Client: What are the sequences?

Consultant: The target is an actinomycete histidine kinase, possibly a single domain of it: MERLPELVRSAGIPVTLSVTPVAVPRLLQLTAYRIVQEALSNVVQHAAASRAAVAVRVDGGALVVDVVDDGAARPSVQPGYGLSGMRERAALVGGTLSAGPDPGGGFRVHAELPLEAP

The starting binder is a nanobody: QVQLQESGGGLVQAGGSLRLSCAKSGRTGEILVMGWFRQAPGKEREFVAAISVSGGYTNYADSVKGRFTILRDKGMNTAYLQMNSLEPEDTAVYYCAAAVGEEKFFDIDTFWGQGTQVTVSS

A model of the two together, with the target as the first chain:
């Protein structure tokens, strides 16, 4: 969790970071970091976005990760976009990951990683 | 370089059992999680089971709960998938996956085996 500020500063676009300071298992910290890294890379490569928001919080017994950009909404996510890889990372720790157009515009990656799994 | 090698696949009749093995080789990083995914022809690869490095925590897809058991051999960097009460719908290529991390560098990568075919005949 403490490495997220450095990651978002290096993204190449303005990123708002909101992290709830809680102790979580190391495996979940590493998994969340990697998901954020991949999601931001996708924002930079695929969206005409001027900014993104990253939120990492504990909710309902899970570590919740949200990455949302303000780019033009895409009608669909193509296979091989890297989504399957992020979803598989979440599954290995007992979590879930979804991604798609955000109702408010832009693109959203949302992951839930159970705190009691690893 | 991390390499994963699956074994134990094959042809089995419905209701039968198979045990898959996945061995890690290479000297890079520490295994944090090992698991199994499967891919049937024309479908996306789907999660089956995973086990943490401690061996005390396991996770299963709903479709295999109660029939499959994932195990880990602490001393040999090997994960096993015991598959009981097999059904034709379990037919797929089964892939081993490992999440490998470097504690010092705060990094984690997922590695994949080449897959092993499991065919369940009716």
């Amino acid at each position: 969790m403490e490495r997220l500020p450095e990651l978002v500063r290096s993204a190449g676009i303005p990123v708002t970071l909101s992290v709830t300071p809680v102790a979580v298992p190391r495996l979940l910290q590493l998994t969340a970091y990697r998901i954020v890294q991949e999601a931001l890379s996708n924002v930079v490569q695929h969206a005409a976005a001027s900014r993104a928001a990253v939120a990492v919080r504990v909710d309902g017994g899970a570590l919740v990760v949200d990455v949302v950009d303000d780019g033009a909404a895409r009608p669909s996510v193509q296979p091989g976009y890297g989504l399957s890889g992020m979803r598989e990372r979440a599954a290995l720790v007992g979590g879930t990951l979804s991604a798609g157009p955000d109702p408010g515009g832009g693109f959203r990656v949302h992951a839930e990683l159970p705190l009691e799994a690893p | 370089q991390v390499q994963l090698q699956e074994s134990g696949g094959g042809l089995v009749q419905a209701g039968g059992s198979l045990r898959l093995s996945c061995a890690k080789s290479g000297r890079t990083g520490e295994i944090l999680v090992m698991g199994w995914f499967r891919q049937a022809p024309g479908k996306e690869r789907e999660f089956v089971a995973a086990i943490s490095v401690s061996g005390g925590y396991t996770n299963y897809a709903d479709s295999v709960k109660g029939r499959f058991t994932i195990l880990r051999d602490k001393g040999m960097n090997t994960a096993y998938l015991q598959m009981n009460s097999l059904e034709p719908e379990d037919t797929a290529v089964y892939y081993c996956a490992a999440a490998v991390g470097e504690e010092k560098f705060f990094d984690i990568d997922t590695f994949w085996g080449q897959g092993t075919q499991v065919t369940v005949s009716s």

Client: Where does it sit?

Consultant: On a mostly helical site, where the target's L27, L30, A91 and L92 lie among the charged R3, R26, R34, E88 and R89, beside loop residues G94 and E116 to P118. Numbering runs sequentially along each chain, without an antibody scheme. All complexes here are models, and the binding outcomes are predicted from them rather than measured. Each candidate is built on and compared with the template, the best design so far.

Client: For binding to the target, is I31->V in CDR1 an upgrade or a downgrade?

Consultant: Neither; a predicted sideways move, so the template stands. Neither side chain holds a steady contact with the target, which probably makes the lost methylene unimportant.

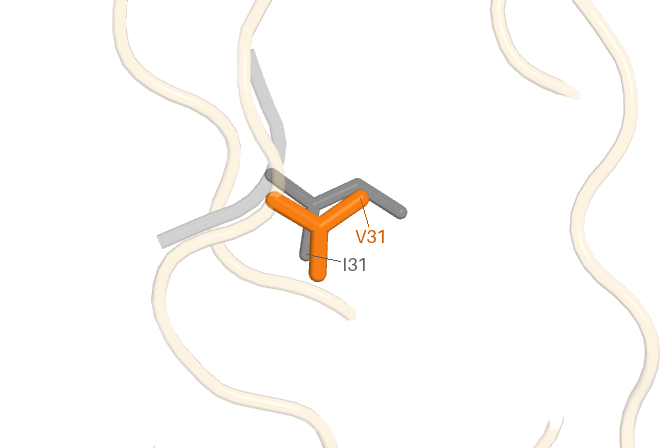
I31->V has no target residue near enough to draw; close-ups show old side chains in gray, new ones in orange and target residues in blue. These views use one predicted model apiece and draw its polar contacts as dashes; the text counts only contacts that most of the models share.

Client: How would you characterise the impact of A99->L in CDR3 on the bound state?

Consultant: It is predicted to be stabilised, and this candidate becomes the template. Alanine only grazes target L92, whereas leucine packs against it, plausibly burying more hydrophobic surface. Binder E103 also gains a salt bridge to target R26.

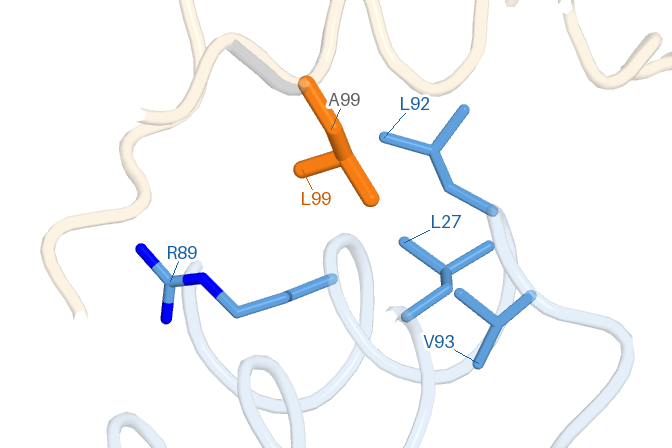
A99->L with target L27, R89, L92 and V93.

Client: Would you tag Y57->R in CDR2 as better, worse or a tie?

Consultant: Better, by prediction, so it is carried forward. Tyrosine lies against target V93 and A117 and hydrogen-bonds to the G94 backbone; arginine lies along E116 and A117 instead. Binder N59 picks up target G94, while the E103 bridge disappears. A positive side chain may suit the acidic E116, though no salt bridge forms there in the model.

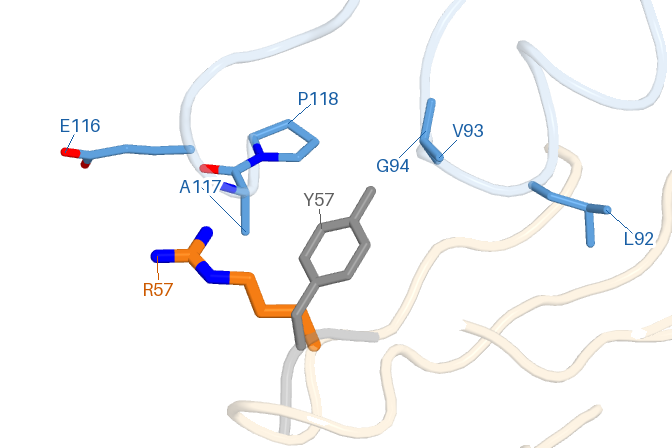
Y57->R with target V93, G94, E116, A117 and P118.

Client: Is G35->N in CDR1, with D107->I and D109->P in CDR3, an upgrade or a downgrade?

Consultant: A large predicted downgrade, with no dependable placement of the binder. In the template, G35 brushes target L92 and both aspartates pair with target R34. Crowding, lost charges or a proline-stiffened loop could each be responsible; this candidate cannot separate them.

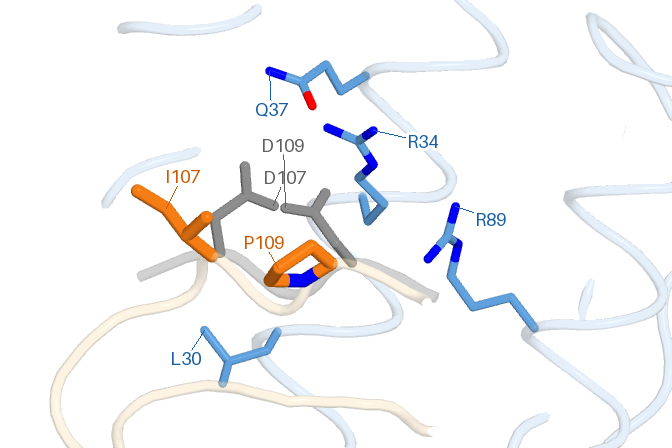
D107->I and D109->P, laid onto the earlier pose, with target L30, R34 and R89.

Client: What does V33->F in CDR1 do to the bound state?

Consultant: It destabilises the modelled complex. The ring keeps valine's contacts with target L27 and L92 and adds V93 and P118, and binder R57 gains a hydrogen bond to the target's E116 backbone. But binder R57, L99 and D109 let go of target A117, L92 and R34, respectively. The extra bulk seems to displace useful neighbours.

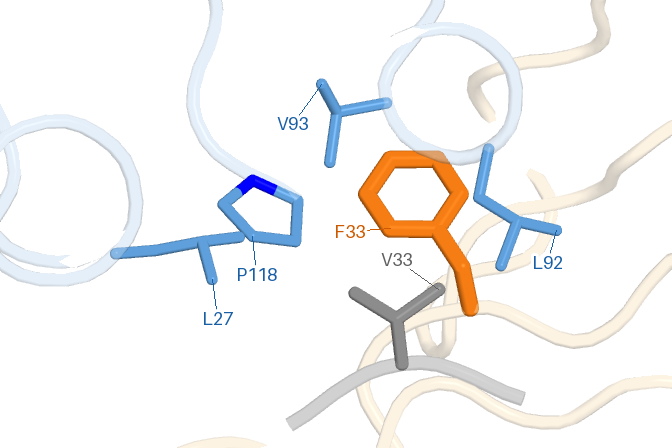
V33->F with target L27, L92, V93 and P118.

Client: Better, worse or a tie for N59->W in CDR2, with A97->W and E103->W in CDR3?

Consultant: Far worse in the prediction, which finds no convincing pose. In the template, N59 rests on target G94, A97 sits against L92 and E103 skims R26. Tryptophan may not fit where alanine already meets the target, but no single change can be blamed.

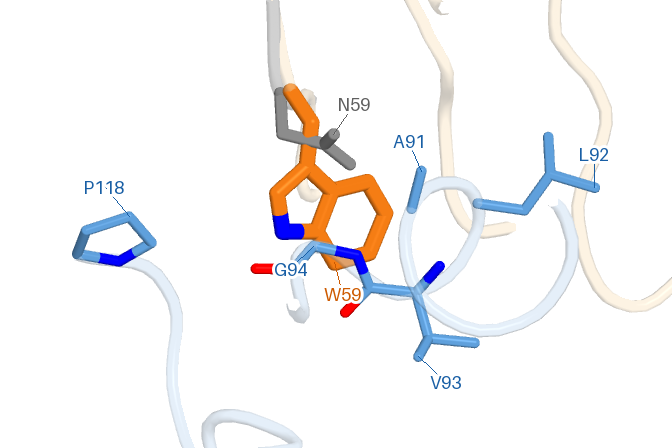
N59->W, laid onto the earlier pose, with target A91 to G94 and P118.

Client: Are G101->L, F106->L and I108->L together, all in CDR3, an upgrade or a downgrade?

Consultant: A predicted upgrade, and all three enter the template. Binder L101 reaches target L30, where glycine has no lasting contact. L106 gives up phenylalanine's packing on target R26 but keeps R3, adding a hydrogen bond to it from its backbone. Isoleucine 108 packs against target L30, T31, R34 and R89; leucine keeps L30 and bonds to both arginines through its backbone. Better cover of L30 and these bonds may both help, but the credit belongs to the set.

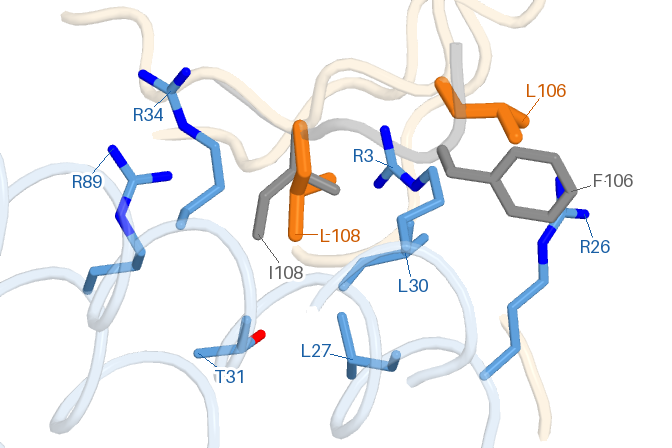
I108->L and F106->L with target R3, R26, L30, R34 and R89.

Client: How does F105->G in CDR3 affect the bound state?

Consultant: It is predicted to be essentially unaltered, and the template stays. Phenylalanine only brushes target R3, and glycine only brushes R26, so the ring apparently contributes little. Binder D107 gains a salt bridge to target R3, without evident net benefit.

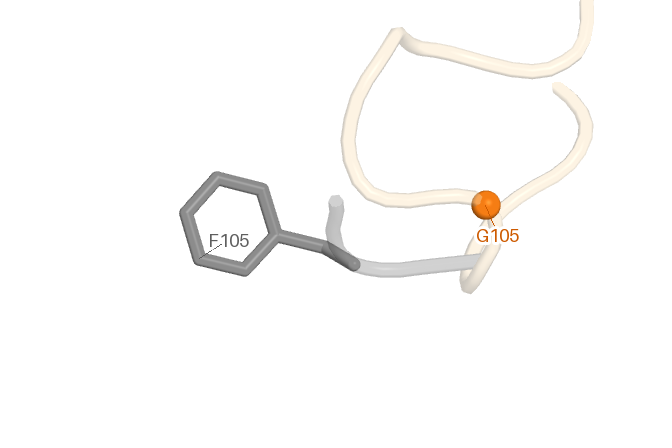
F105->G, with the old binder laid onto the new pose and no target residue near enough to draw.

Client: Which tag fits L32->M in CDR1?

Consultant: A predicted tie, so leucine stays. Both side chains lie against target L27, although binder F47 loses target L92. Methionine appears to supply a comparable hydrophobic surface.

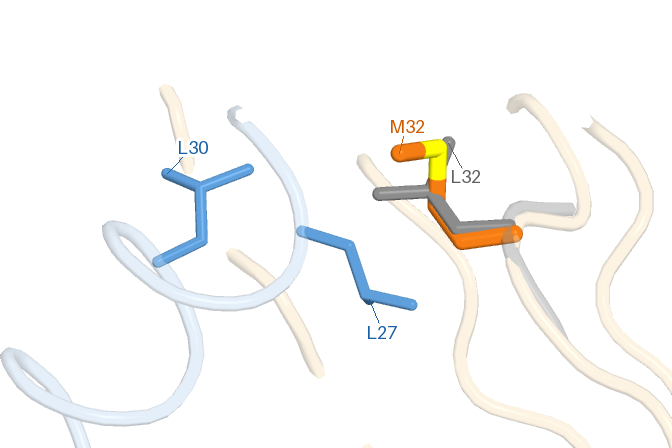
L32->M with target L27 and L30.

Client: Upgrade or downgrade for E30->Y, R57->M and L108->D, one in each CDR?

Consultant: A predicted downgrade. Binder position 30 loses its faint touch on target R26, and M57 keeps target A117 but not E116. D108 stays against target L30 and trades the backbone bonds for salt bridges to R34 and R89. Binder D107 also pairs with R34, and L99 meets R89. However, binder F47, A97 and L99 all leave target L92. That lost packing may outweigh the new charge pairs, though no change is isolated.

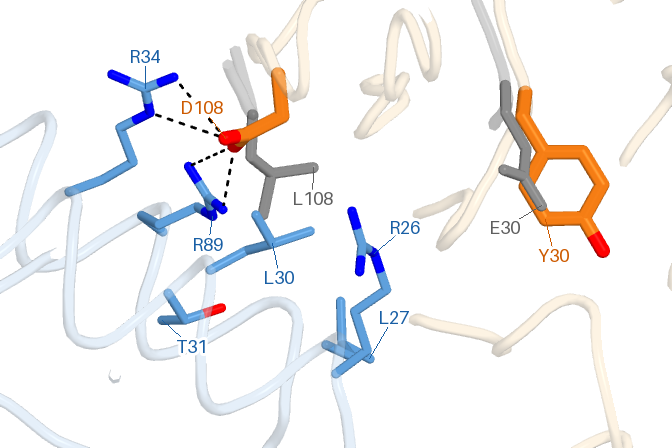
L108->D and E30->Y with target R26, L30, R34 and R89.

Client: What is the impact of G35->T in CDR1 on the bound state?

Consultant: It is strongly destabilised in the prediction. Where glycine scarcely meets target L92, threonine presses on it and hydrogen-bonds to its backbone. Around it the interface shifts: binder V33 moves from target L92 to P118, F37 moves from E88 to A91, F47 loses A91, and R57 bonds to the A117 backbone. Glycine probably leaves room that L92 needs, and filling it disturbs the fit.

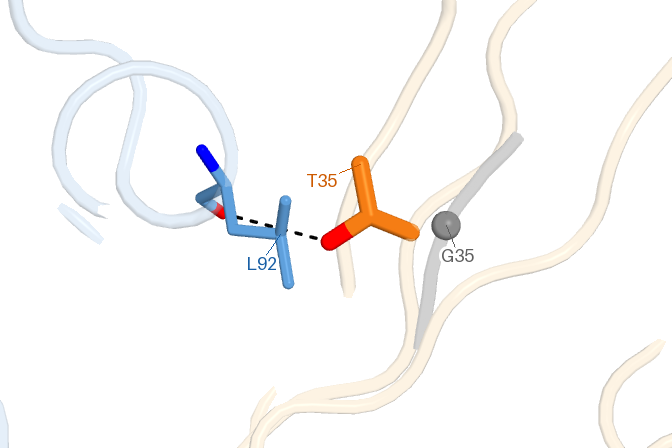
G35->T with target L92.

Client: Better, worse or a tie for S52->D in CDR2?

Consultant: A computed tie, so it is not kept. Serine has no stable target contact, and aspartate just skims target L27. Binder R57 gains hydrogen bonds to the target backbone at V93 and P114, but they bring no clear advantage.

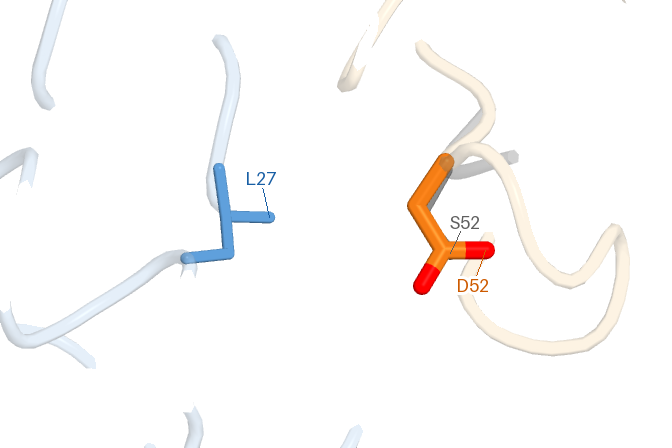
S52->D with target L27.

Client: Is L108->E in CDR3 an upgrade or a downgrade?

Consultant: A predicted downgrade. Glutamate retains the packing on target L30 and the backbone bond to R34, loses the one to R89, and forms salt bridges with both arginines. Binder A97 comes off target L92. As in the aspartate candidate, the charge pairs may not repay the cost of stripping water from an acid beside a leucine.

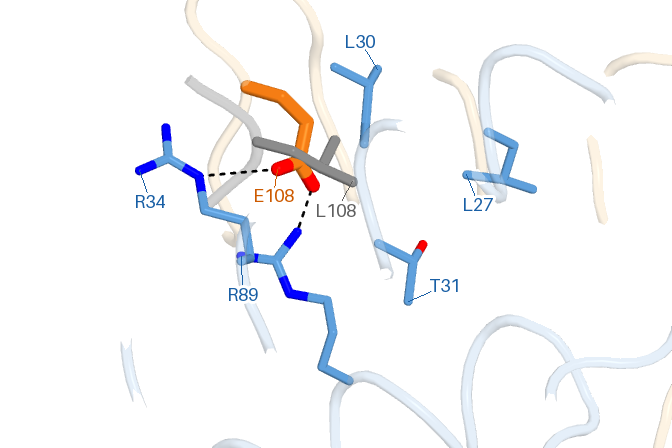
L108->E with target L27, L30, R34 and R89.

Client: How does the bound state respond to L32->G in CDR1?

Consultant: It is predicted to be destabilised. Leucine's packing on target L27 dwindles to a graze. Binder L101 and L108 move onto L27, and L108 also onto target T31, while binder F47 and L106 lose their packing on target L92 and R3. Since methionine is tolerated, position 32 seems to need a sizeable hydrophobic side chain.

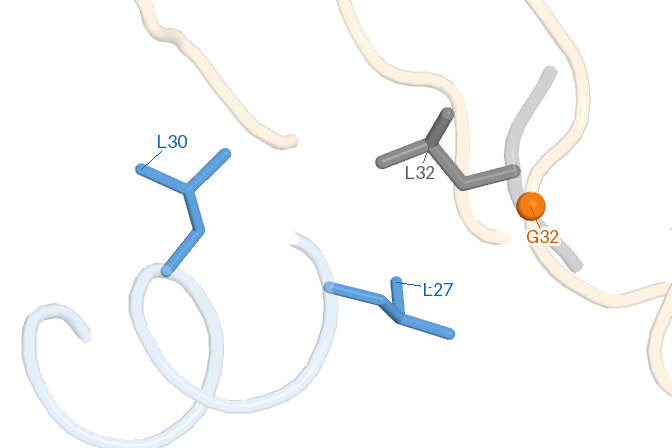
L32->G with target L27 and L30.

Client: How would you tag L106->Q in CDR3?

Consultant: As a predicted tie; the template is unchanged. Glutamine loses the packing on target R3 but preserves the hydrogen bond, which comes from the binder's backbone. The side chain therefore seems to matter little in this exchange.

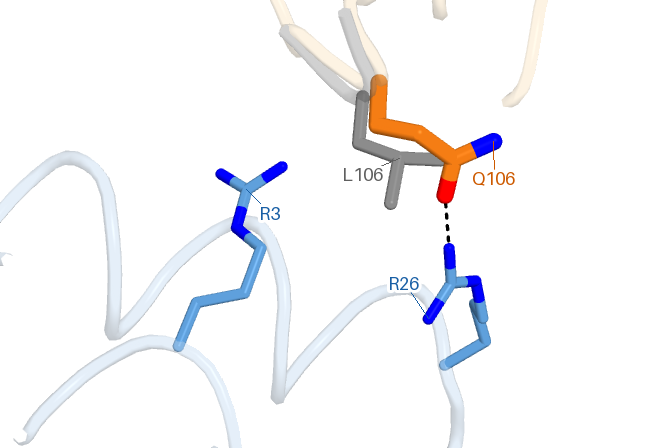
L106->Q with target R3 and R26.

Client: Do L108->Y, D109->N and T110->P in CDR3 make an upgrade or a downgrade?

Consultant: A predicted downgrade. Y108 packs against target L30 and T31 and hydrogen-bonds to T31, but the backbone bonds to the arginines vanish. N109 gives up the salt bridge to target R34, which binder D107 takes up. P110 settles on target R89, which threonine only brushes, and binder L101 leaves target L30. The loop may be reshaped unfavourably, but the changes cannot be judged separately.

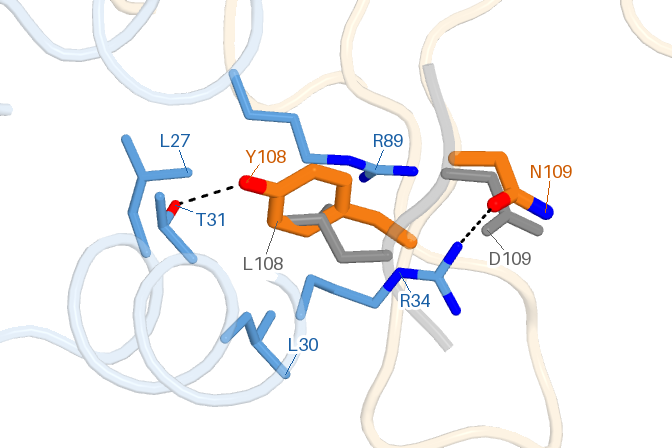
L108->Y and D109->N with target L30, T31, R34 and R89.

Client: What does G35->F in CDR1 mean for the bound state?

Consultant: Severe predicted destabilisation, leaving no trustworthy pose. Glycine already grazes target L92, so a ring probably has nowhere to go. Together with threonine, this points to size rather than polarity, and it makes asparagine a plausible suspect in the earlier combination.

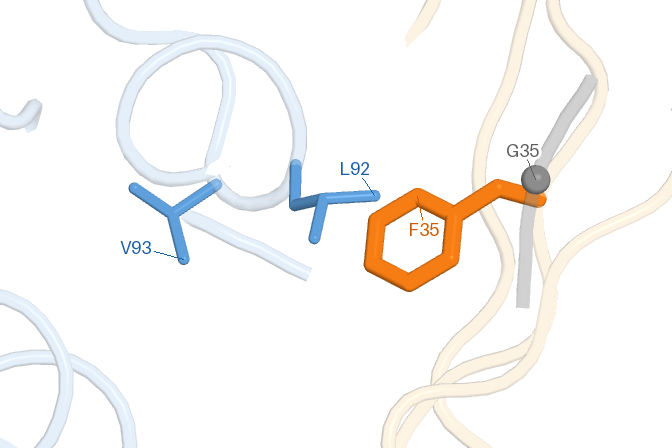
G35->F with target L92 and V93.

Client: Which tag goes to G29->L and I31->V in CDR1, with T110->L in CDR3?

Consultant: A predicted tie, and none is kept. Binder positions 29 and 31 have no steady hold on the target before or after. L110 packs against target R89, firming up threonine's light touch, but binder A97 and L101 lose target L92 and L30. Gains and losses may cancel.

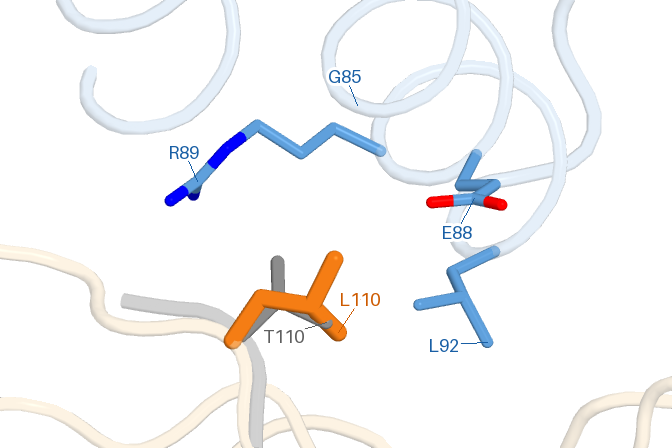
T110->L with target G85, E88, R89 and L92.

Client: Is N59->F in CDR2 an upgrade or a downgrade?

Consultant: Neither; the prediction is level, so asparagine stays. The ring keeps target G94 and adds V93 and A117. The contacts do not explain why this brings no gain.

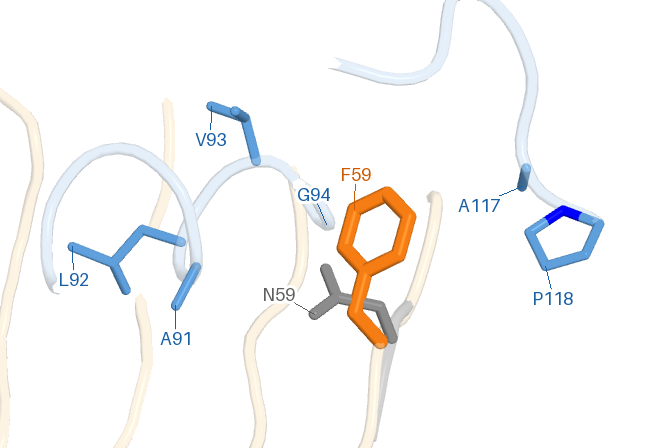
N59->F with target V93, G94 and A117.

Client: Which design comes out best overall?

Consultant: The template carrying Y57->R, A99->L, G101->L, F106->L and I108->L. It is predicted to bind far better than the start, with a confidently modelled interface: QVQLQESGGGLVQAGGSLRLSCAKSGRTGEILVMGWFRQAPGKEREFVAAISVSGGRTNYADSVKGRFTILRDKGMNTAYLQMNSLEPEDTAVYYCAALVLEEKFLDLDTFWGQGTQVTVSS

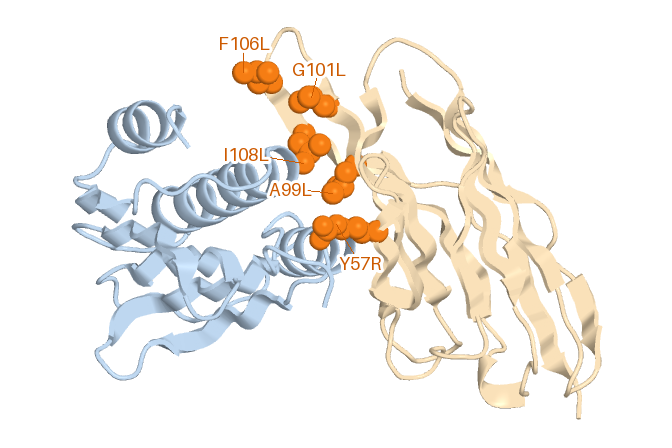
The whole final complex, with the target pale blue, the binder pale orange and side chains that differ from the start as orange spheres.

Client: So what does this target want from a binder?

Consultant: The predictions favor a close hydrophobic fit around target L92, supplied by binder V33, F37, F47, A50, A97 and L99. Leucine improves on alanine at 99, but 35 does best as glycine, and valine beats phenylalanine at 33. Target L27 wants leucine or methionine at binder 32, and target L30 is covered by leucines at 101 and 108.

Around that core, the favored model has binder R57 along target E116 and A117, binder R45 paired with target E88, and binder D109 paired with target R34. The binder's backbone at 106 and 108 bonds to the target's arginines. The substitutions tried at binder 31, 52, 59, 105 and 106 on their own make little predicted difference.

The predictions argue against a side chain at 35, added bulk at 33, stripping 32 to glycine and placing an acid at 108. Extra salt bridges or hydrogen bonds are not favored when they cost the packing around target L92.